# Designing an antibody Fv against the phosphocarrier protein HPr from Mycoplasmatota

Target HPr: MEREFVVTNEQGIHARPATKLVQLANDFSADLDLLYKGSTVDLKSIMGVLSLGVTRGSLVVIRANGEDENEAIKQITKFFQELNN

Starting Fv, heavy chain (HC) and light chain (LC), each numbered sequentially: VH: DVQLQESGPSLVKPSQTLSLTCSVTGDSITKNNWSWIRKFPGNRLEYMGYVDIDGISTYNPSLKSRISITRDTSKNQYYLDLNSVTTEDTATYYCANYHSRYWGQGTLVTVSA VL: DIVLTQSPATLSVTPGNSVSLSCRASQSVDYYLHWYQQKSHESPRLLIKYVSALMSGIPSRFRGRGRGTRFRLSINSVETEDFGMYFCQQREFLPHTFGGGTKLEIK

Predicted complex (target, then binder):
């Protein structure tokens, strides 16, 4: 399962939102990937997520695969909605 | 299926270091974060800390000067070391994955002279 | 540390009746609130994550709701297998604190 998100908050996915996103991702058994500008990182790795340097206006794709993938995407969607407001 | 099992001593003397091992089967410890949680007499639960998939540990601030959580990826194990224990550290110690779906059976550690 | 206050401490119920367990946080934890069940001589079992998301294999008679500082776990038509301890846990702030628990027992 994949879903696209546009990051609209001013600082992108910087240290605090990256920490929250990684903590959220680690609450699911599904494999979770963050795709950005042709790169793919494990969404459960804080070092991986920060290495991408996702900035304001960026399109990212979340790929989820596992038994709880639907709930993972639902909660990640809420995360991005909160981040972008 | 993922299984976790705690091992280590059931009795530790005050001022010594409490050392526990969690053995994980059915998953690689490099793929998830792994936690230690303890339950005191009287049913109070305390989250002690975790080690993440990058090998970086985060601790409960109340324990930060005494706690170490480490892992050995070649043995698929992670560890708790709690220094300078007192009788107030008597508890049942659980290992669990970060999202707390999988728990070990728990091991009672008594701190007594 | 975020304090989670669970009430009541003990709840006696006849099987077939419905109950509601309360968890109150000392400050907002938004929706980062989980519920656990622990039966005698067992490890804790995660029932619900993020207020309302049931874990796989948990019966639909369990339901959670709330946001911010006030949360509830409801059990419709309590079954004999449901008796035990119930804990809430917040995961918004480190350390991830637990509530003191509610004991659900047979009346």
């Amino acid at each position: 399962m994949e879903r696209e998100f546009v990051v609209t908050n001013e600082q992108g996915i910087h240290a605090r939102p990256a920490t929250k996103l990684v903590q959220l991702a680690n609450d699911f058994s599904a494999d979770l990937d963050l795709l950005y500008k042709g790169s793919t990182v494990d969404l459960k790795s804080i070092m991986g997520v920060l290495s991408l340097g996702v900035t304001r206006g960026s399109l990212v794709v979340i790929r989820a695969n596992g038994e709880d993938e639907n709930e993972a995407i639902k909660q990640i969607t809420k995360f991005f909605q909160e981040l972008n407001n | 299926d993922v299984q976790l099992q705690e091992s280590g001593p059931s009795l530790v003397k005050p001022s010594q270091t409490l050392s526990l091992t969690c053995s994980v089967t059915g998953d690689s410890i490099t793929k998830n974060n792994w936690s230690w949680i303890r339950k005191f007499p009287g049913n109070r639960l305390e989250y002690m800390g975790y080690v993440d998939i990058d090998g970086i540990s985060t601790y409960n601030p109340s324990l930060k000067s005494r706690i170490s959580i480490t892992r050995d990826t070649s043995k698929n194990q992670y560890y708790l070391d709690l220094n300078s224990v007192t009788t107030e550290d008597t508890a049942t110690y659980y290992c669990a994955n970060y999202h707390s779906r999988y728990w070990g059976q728990g091991t009672l550690v008594t701190v007594s002279a | 540390d975020i304090v989670l206050t669970q009430s009541p401490a003990t709840l006696s119920v006849t099987p077939g009746n419905s109950v509601s367990l309360s968890c109150r946080a000392s400050q907002s934890v938004d929706y980062y609130l989980h519920w656990y069940q622990q039966k005698s001589h067992e490890s804790p079992r995660l029932l619900i994550k993020y207020v309302s998301a049931l874990m796989s294999g948990i019966p639909s008679r369990f339901r959670g709701r709330g946001r911010g500082t006030r949360f509830r776990l409801s059990i419709n038509s309590v079954e004999t297998e449901d008796f035990g301890m119930y804990f809430c846990q917040q995961r918004e702030f480190l350390p991830h604190t637990f509530g003191g628990g509610t004991k659900l027992e047979i009346k």

All structures and outcomes here were computed rather than measured, with each substitution judged by how a prediction model rated the interface.

## 1. HC I53→V and LC Y50→R

The variant combining HC I53→V with LC Y50→R ranked lower than the starting Fv. HC I53, in CDR-H2, had rested against the target's K44 and S45. LC Y50, in CDR-L2, had packed against HPr L24, D27, F28 and Q75 and hydrogen-bonded to D27. Valine shortens one side chain, and arginine replaces the other's aromatic face with a flexible, charged group. The variant could not be placed reliably, and either substitution might have been responsible.

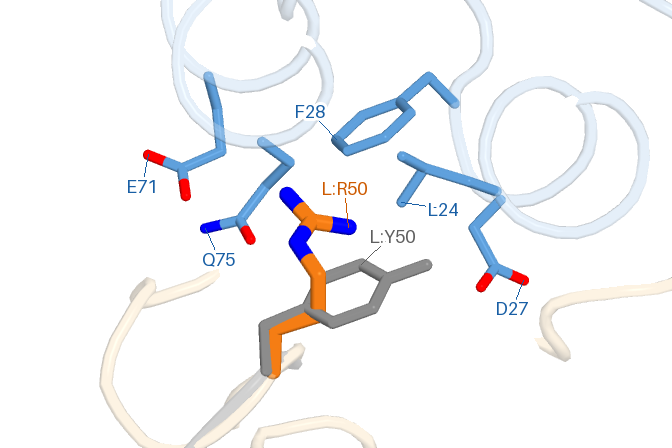
LC Y50→R overlaid on the parent's pose near HPr L24, D27, F28, E71 and Q75, with the old side chain gray, the new one orange and target residues blue. The close-ups each come from a single predicted structure, whose polar contacts are dashed; a bond that most other predictions lack is treated as absent in the text.

## 2. LC Y50→L

On its own, LC Y50→L also ranked lower, and its binding mode was uncertain. Leucine is hydrophobic but has neither a flat ring nor a hydroxyl for the target's D27, so the site probably needed more than nonpolar bulk.

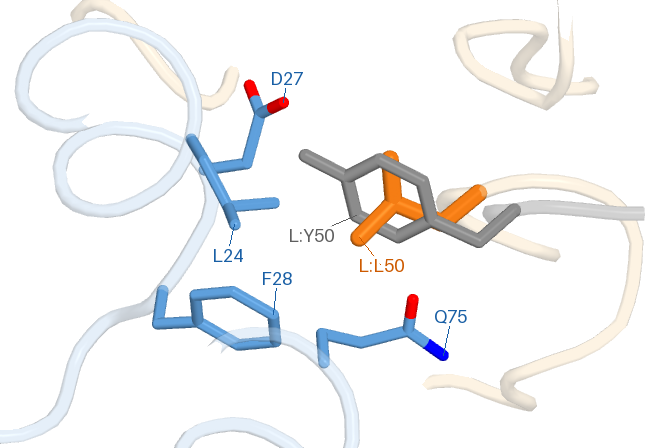
LC Y50→L beside HPr L24, D27, F28 and Q75.

## 3. LC L94→D

LC L94→D left the ranking about where it was, and the parent sequence was kept. This CDR-L3 leucine only grazed HPr Q23, so there was probably little to lose, although no dependable pose showed where the aspartate went.

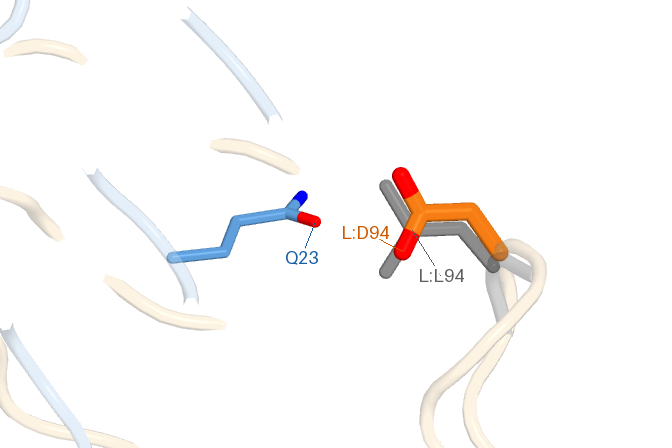
LC L94→D overlaid on the parent's pose near HPr Q23.

## 4. LC Y50→N

With LC Y50→N the design ranked below the parent sequence, again without a trustworthy pose. Asparagine can form hydrogen bonds but is too short to cover the same surface. Taken with the leucine variant, this suggested that tyrosine suited the site by offering both a broad ring and a hydrogen bond to HPr D27.

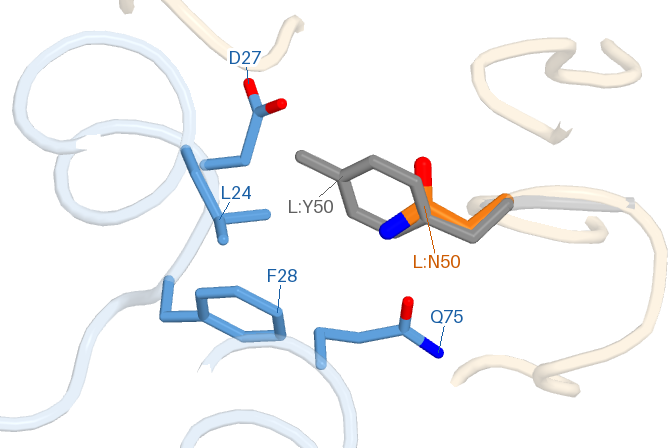
LC Y50→N overlaid on the parent's pose near HPr L24, D27, F28 and Q75.

## 5. HC I53→F and LC D30→S

Pairing HC I53→F with LC D30→S lowered the ranking. LC D30, in CDR-L1, had sat near the like-charged HPr E82, so a neutral serine might have relieved some repulsion, while phenylalanine might have crowded the target's K44 and S45. The pose was too uncertain to check either idea, and the two effects could not be separated.

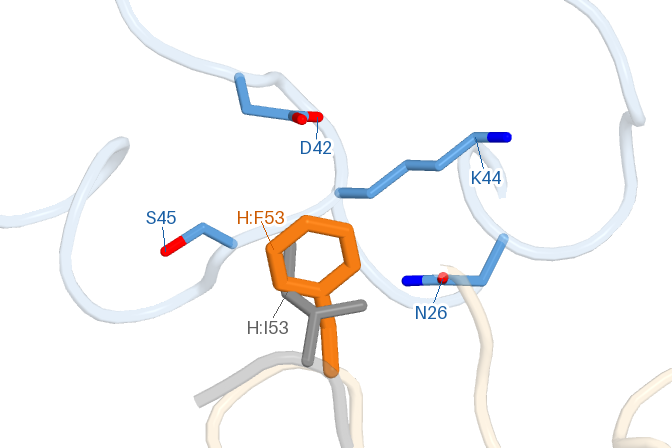
HC I53→F near HPr N26, D42, K44 and S45.

## 6. HC I53→V and HC Y98→F

HC I53→V together with HC Y98→F ranked lower. Both are small deletions: a methylene from the residue against HPr K44 and S45, and a hydroxyl from the CDR-H3 ring against HPr N26. No reliable complex emerged to show which mattered.

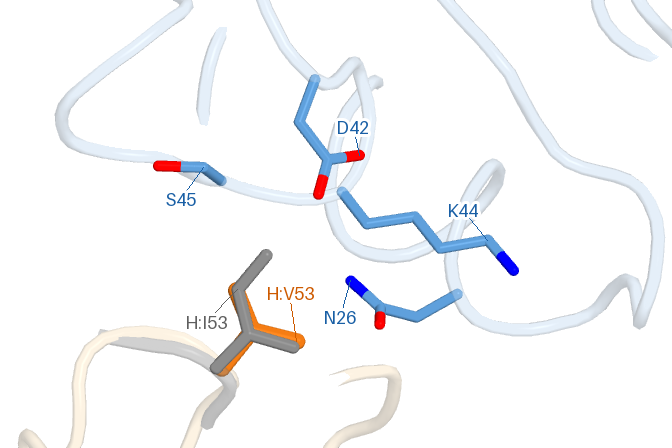
HC I53→V near HPr N26, D42, K44 and S45.

## 7. HC H99→N

The HC H99→N variant ranked level with the parent sequence and was not adopted. The CDR-H3 histidine had lain across HPr D27, F28 and S29. Asparagine still packed against D27 and made a hydrogen bond to S29, while HC D54 lost its bonds to the backbone of HPr I46 and M47. Gains and losses may have cancelled, and the histidine ring appeared dispensable.

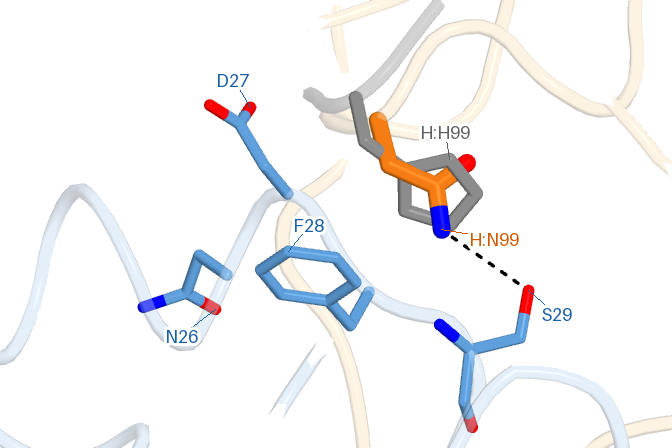
HC H99→N beside HPr N26, D27, F28 and S29.

## 8. HC R101→H

HC R101→H moved the design down the ranking and left its placement in doubt. The CDR-H3 arginine had formed a salt bridge with E67 in a target loop. Histidine is shorter and mostly neutral, so it probably could not sustain that pairing.

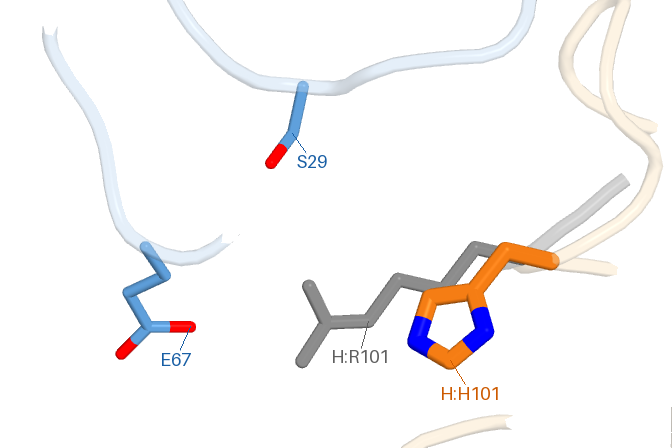
HC R101→H near HPr S29 and E67.

## 9. HC H99→S and LC R91→K

The combination of HC H99→S and LC R91→K ranked higher and became the parent sequence. Serine kept the contact with HPr D27 but gave up those with F28 and S29. In CDR-L3, lysine preserved the arginine's salt bridge to the same D27. Smaller groups may have fitted better around this aspartate, but neither made a new contact to explain the gain, and neither could be credited alone.

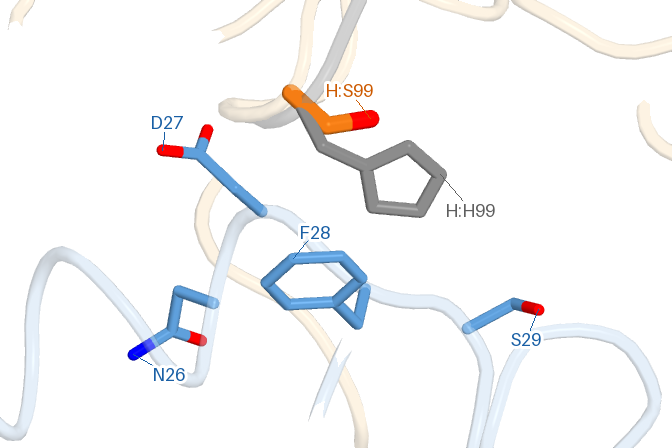
HC H99→S beside HPr N26, D27, F28 and S29.

## 10. HC K31→R

HC K31→R made no real difference to the ranking and was set aside. At this CDR-H1 position, lysine and arginine carried the same charge and each merely brushed HPr K44.

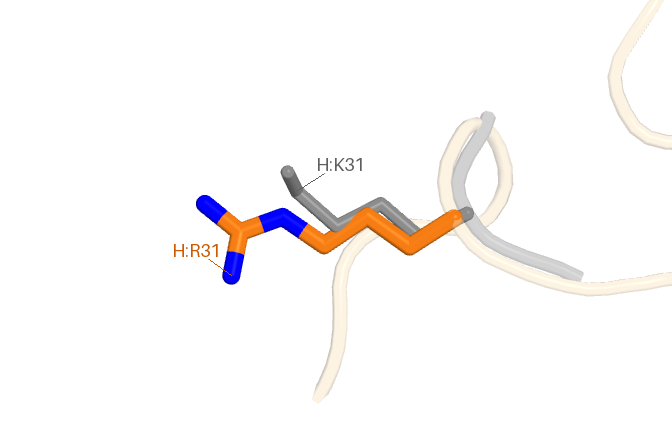
HC K31→R, with no target residue close enough to be drawn.

## 11. HC D54→N

After HC D54→N, the design ranked far lower and had no well-defined pose. The CDR-H2 aspartate had packed against HPr S45 and M47 and hydrogen-bonded to S45 and to the backbone of I46 and M47, where a loop enters a helix. The exposed backbone NH groups at a helix's start favor a negatively charged acceptor. Asparagine is nearly the same size, so the loss of charge and of one accepting oxygen was the likely cause.

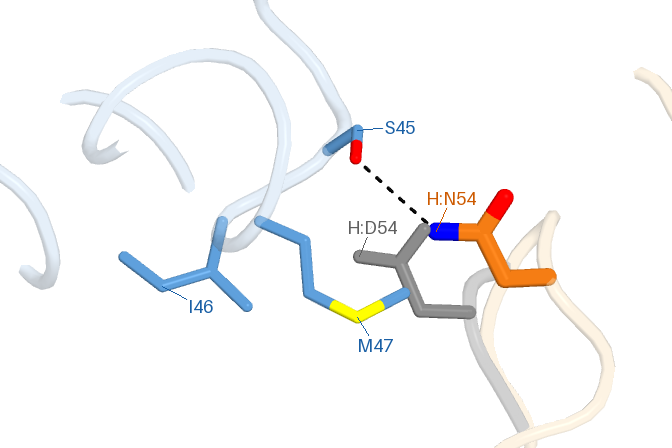
HC D54→N beside HPr S45, I46 and M47.

## 12. HC I53→Y and LC K49→N

A variant carrying HC I53→Y and LC K49→N ranked far below the parent sequence. LC K49, a framework residue, had hydrogen-bonded to the backbone of HPr D27 and packed against F28, and asparagine probably lacked the reach to do so. Tyrosine meanwhile put a large ring at the position facing HPr K44 and S45. The modelled placement was unreliable, and the drop could have come from either or both.

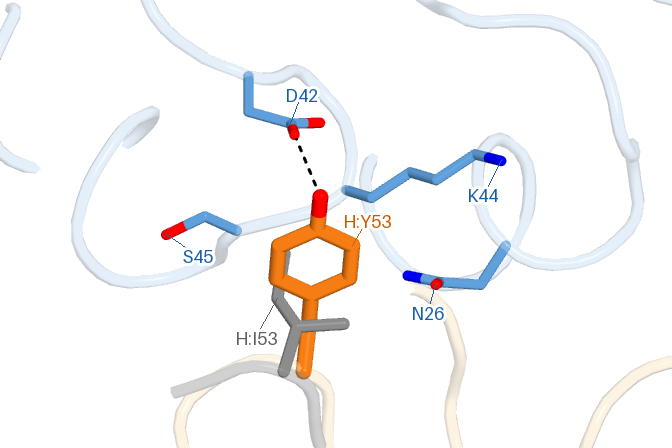
HC I53→Y near HPr N26, D42, K44 and S45.

## 13. HC D54→G and LC K49→H

HC D54→G with LC K49→H likewise ranked far lower, with no convincing pose. Glycine removed the carboxylate that had engaged HPr S45, I46 and M47, and histidine shortened the side chain that had reached HPr D27 and F28. Given the asparagine result, losing HC D54 might have been enough, so the cost of the histidine remained unknown.

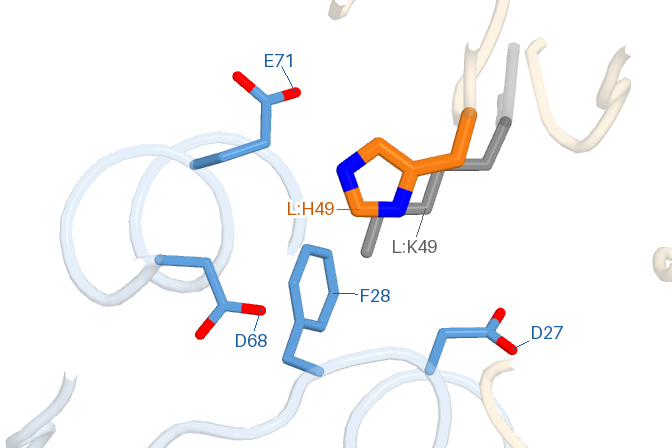
LC K49→H near HPr D27, F28, D68 and E71.

## 14. HC S100→G and LC S52→E

Introducing HC S100→G and LC S52→E raised the ranking, and both were carried forward. Neither serine had made a consistent contact with the target, nor did the new CDR-H3 glycine. The CDR-L2 glutamate, however, reached K74 on an HPr helix and formed a salt bridge. That was the more obvious explanation, though glycine may have helped by changing the loop's flexibility.

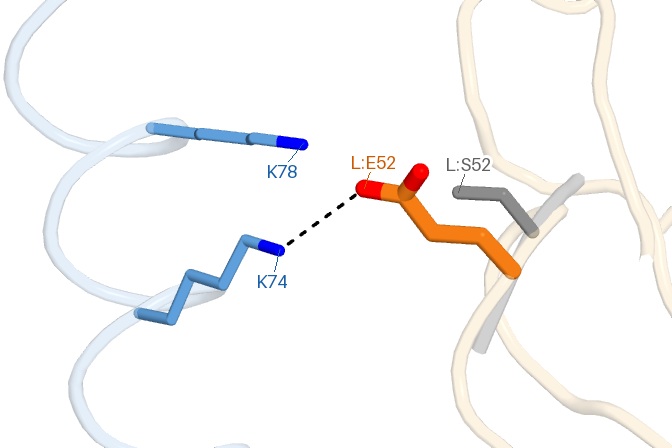
LC S52→E near HPr K74 and K78.

## 15. HC N33→F

HC N33→F ranked higher and joined the parent sequence. The CDR-H1 asparagine had touched only HPr N26, whereas phenylalanine also covered V22, one helical turn away. Elsewhere, LC Y31 gained a hydrogen bond to the backbone of HPr F79, and LC Y32 came against HPr K20. The ring probably supplied useful hydrophobic contact and may have slightly reseated the Fv.

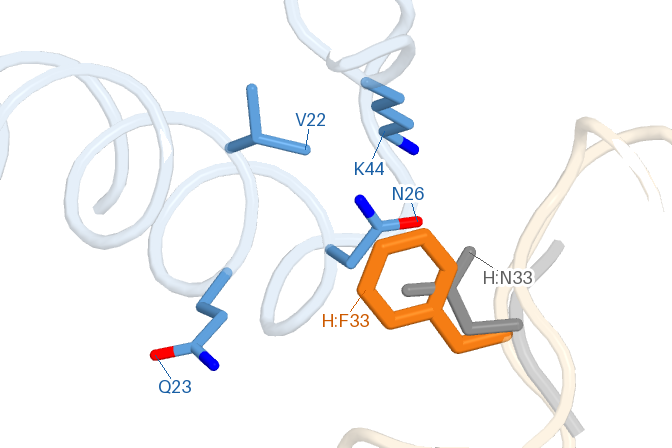
HC N33→F near HPr V22, Q23, N26 and K44.

## 16. LC Y31→W

With LC Y31→W the variant ranked above the parent sequence and replaced it. The CDR-L1 tyrosine had packed against HPr K78 and E82 and bonded to the backbone of F79. Tryptophan kept the packing and hydrogen-bonded to HPr Q75 instead. Its broader ring probably lay well along this helix face, with the indole NH serving as a donor.

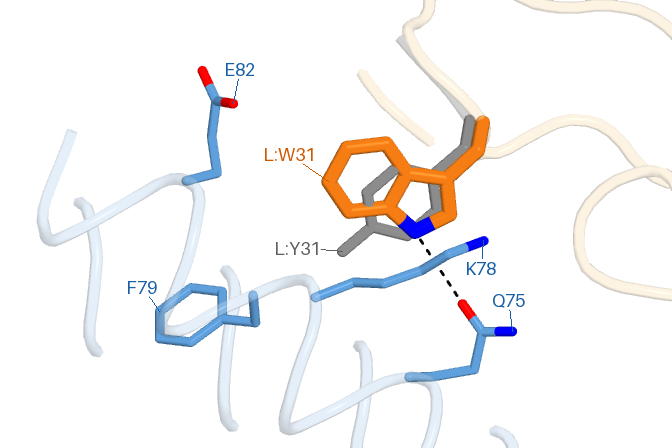
LC Y31→W beside HPr Q75, K78, F79 and E82.

## 17. LC D30→L

LC D30→L ranked higher and was retained. The aspartate, near HPr E82 in the starting Fv, no longer made any persistent target contact. Leucine packed against E82, although LC Y50 lost its contact with HPr L24. A neutral side chain able to lie along the glutamate's carbon chain probably suited this spot better than a second acid.

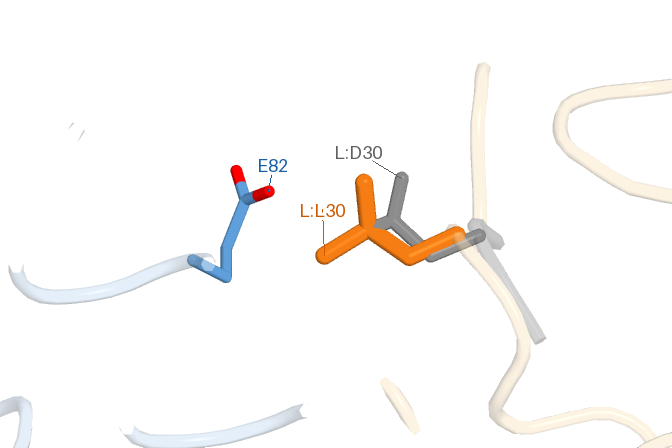
LC D30→L beside HPr E82.

## The resulting design

The best design carried HC N33→F, H99→S and S100→G, together with LC D30→L, Y31→W, S52→E and R91→K. It ranked far higher than the starting Fv, and its interface was predicted with confidence.

Its sequence: VH: DVQLQESGPSLVKPSQTLSLTCSVTGDSITKNFWSWIRKFPGNRLEYMGYVDIDGISTYNPSLKSRISITRDTSKNQYYLDLNSVTTEDTATYYCANYSGRYWGQGTLVTVSA VL: DIVLTQSPATLSVTPGNSVSLSCRASQSVLWYLHWYQQKSHESPRLLIKYVEALMSGIPSRFRGRGRGTRFRLSINSVETEDFGMYFCQQKEFLPHTFGGGTKLEIK

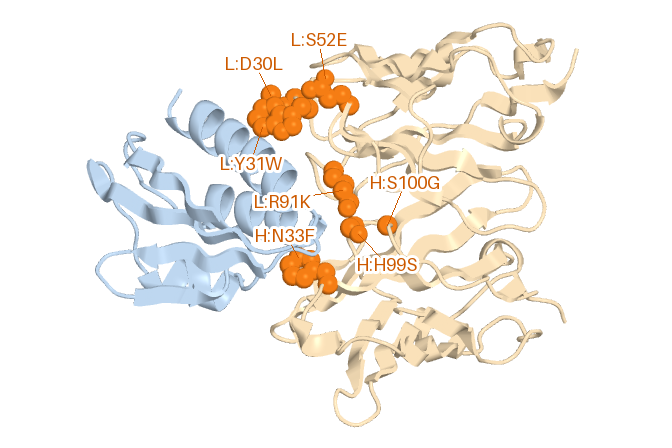
The whole final complex, with HPr pale blue, the Fv pale orange and the side chains that differ from the start as orange spheres.

## What HPr wants from a binder

The predictions favor a binder built around HPr D27 and F28. LC Y50 provided a ring and a hydrogen bond there, LC K91 a salt bridge to D27, and LC K49 a bond to the D27 backbone. A small residue was enough at neighboring HC 99. They also strongly favor an aspartate at HC 54, facing the target's S45 and the backbone at M47.

On the helix faces, the predictions favor large aromatic or aliphatic side chains: HC F33 over HPr V22, Q23 and N26, LC W31 along HPr Q75, K78, F79 and E82, and LC L30 against E82. Complementary charges completed the modelled interface, pairing HC R101 with HPr E67, LC K49 with HPr D68, LC E52 with HPr K74, and LC E92 with HPr R16 and K20.

The predictions argue against neutralizing HC D54, putting leucine or asparagine at LC 50, replacing HC R101 with histidine, or leaving an acid at LC 30. HC I53 and LC K49 also seem best kept, since every variant altering them ranked lower, though each of those carried a second substitution.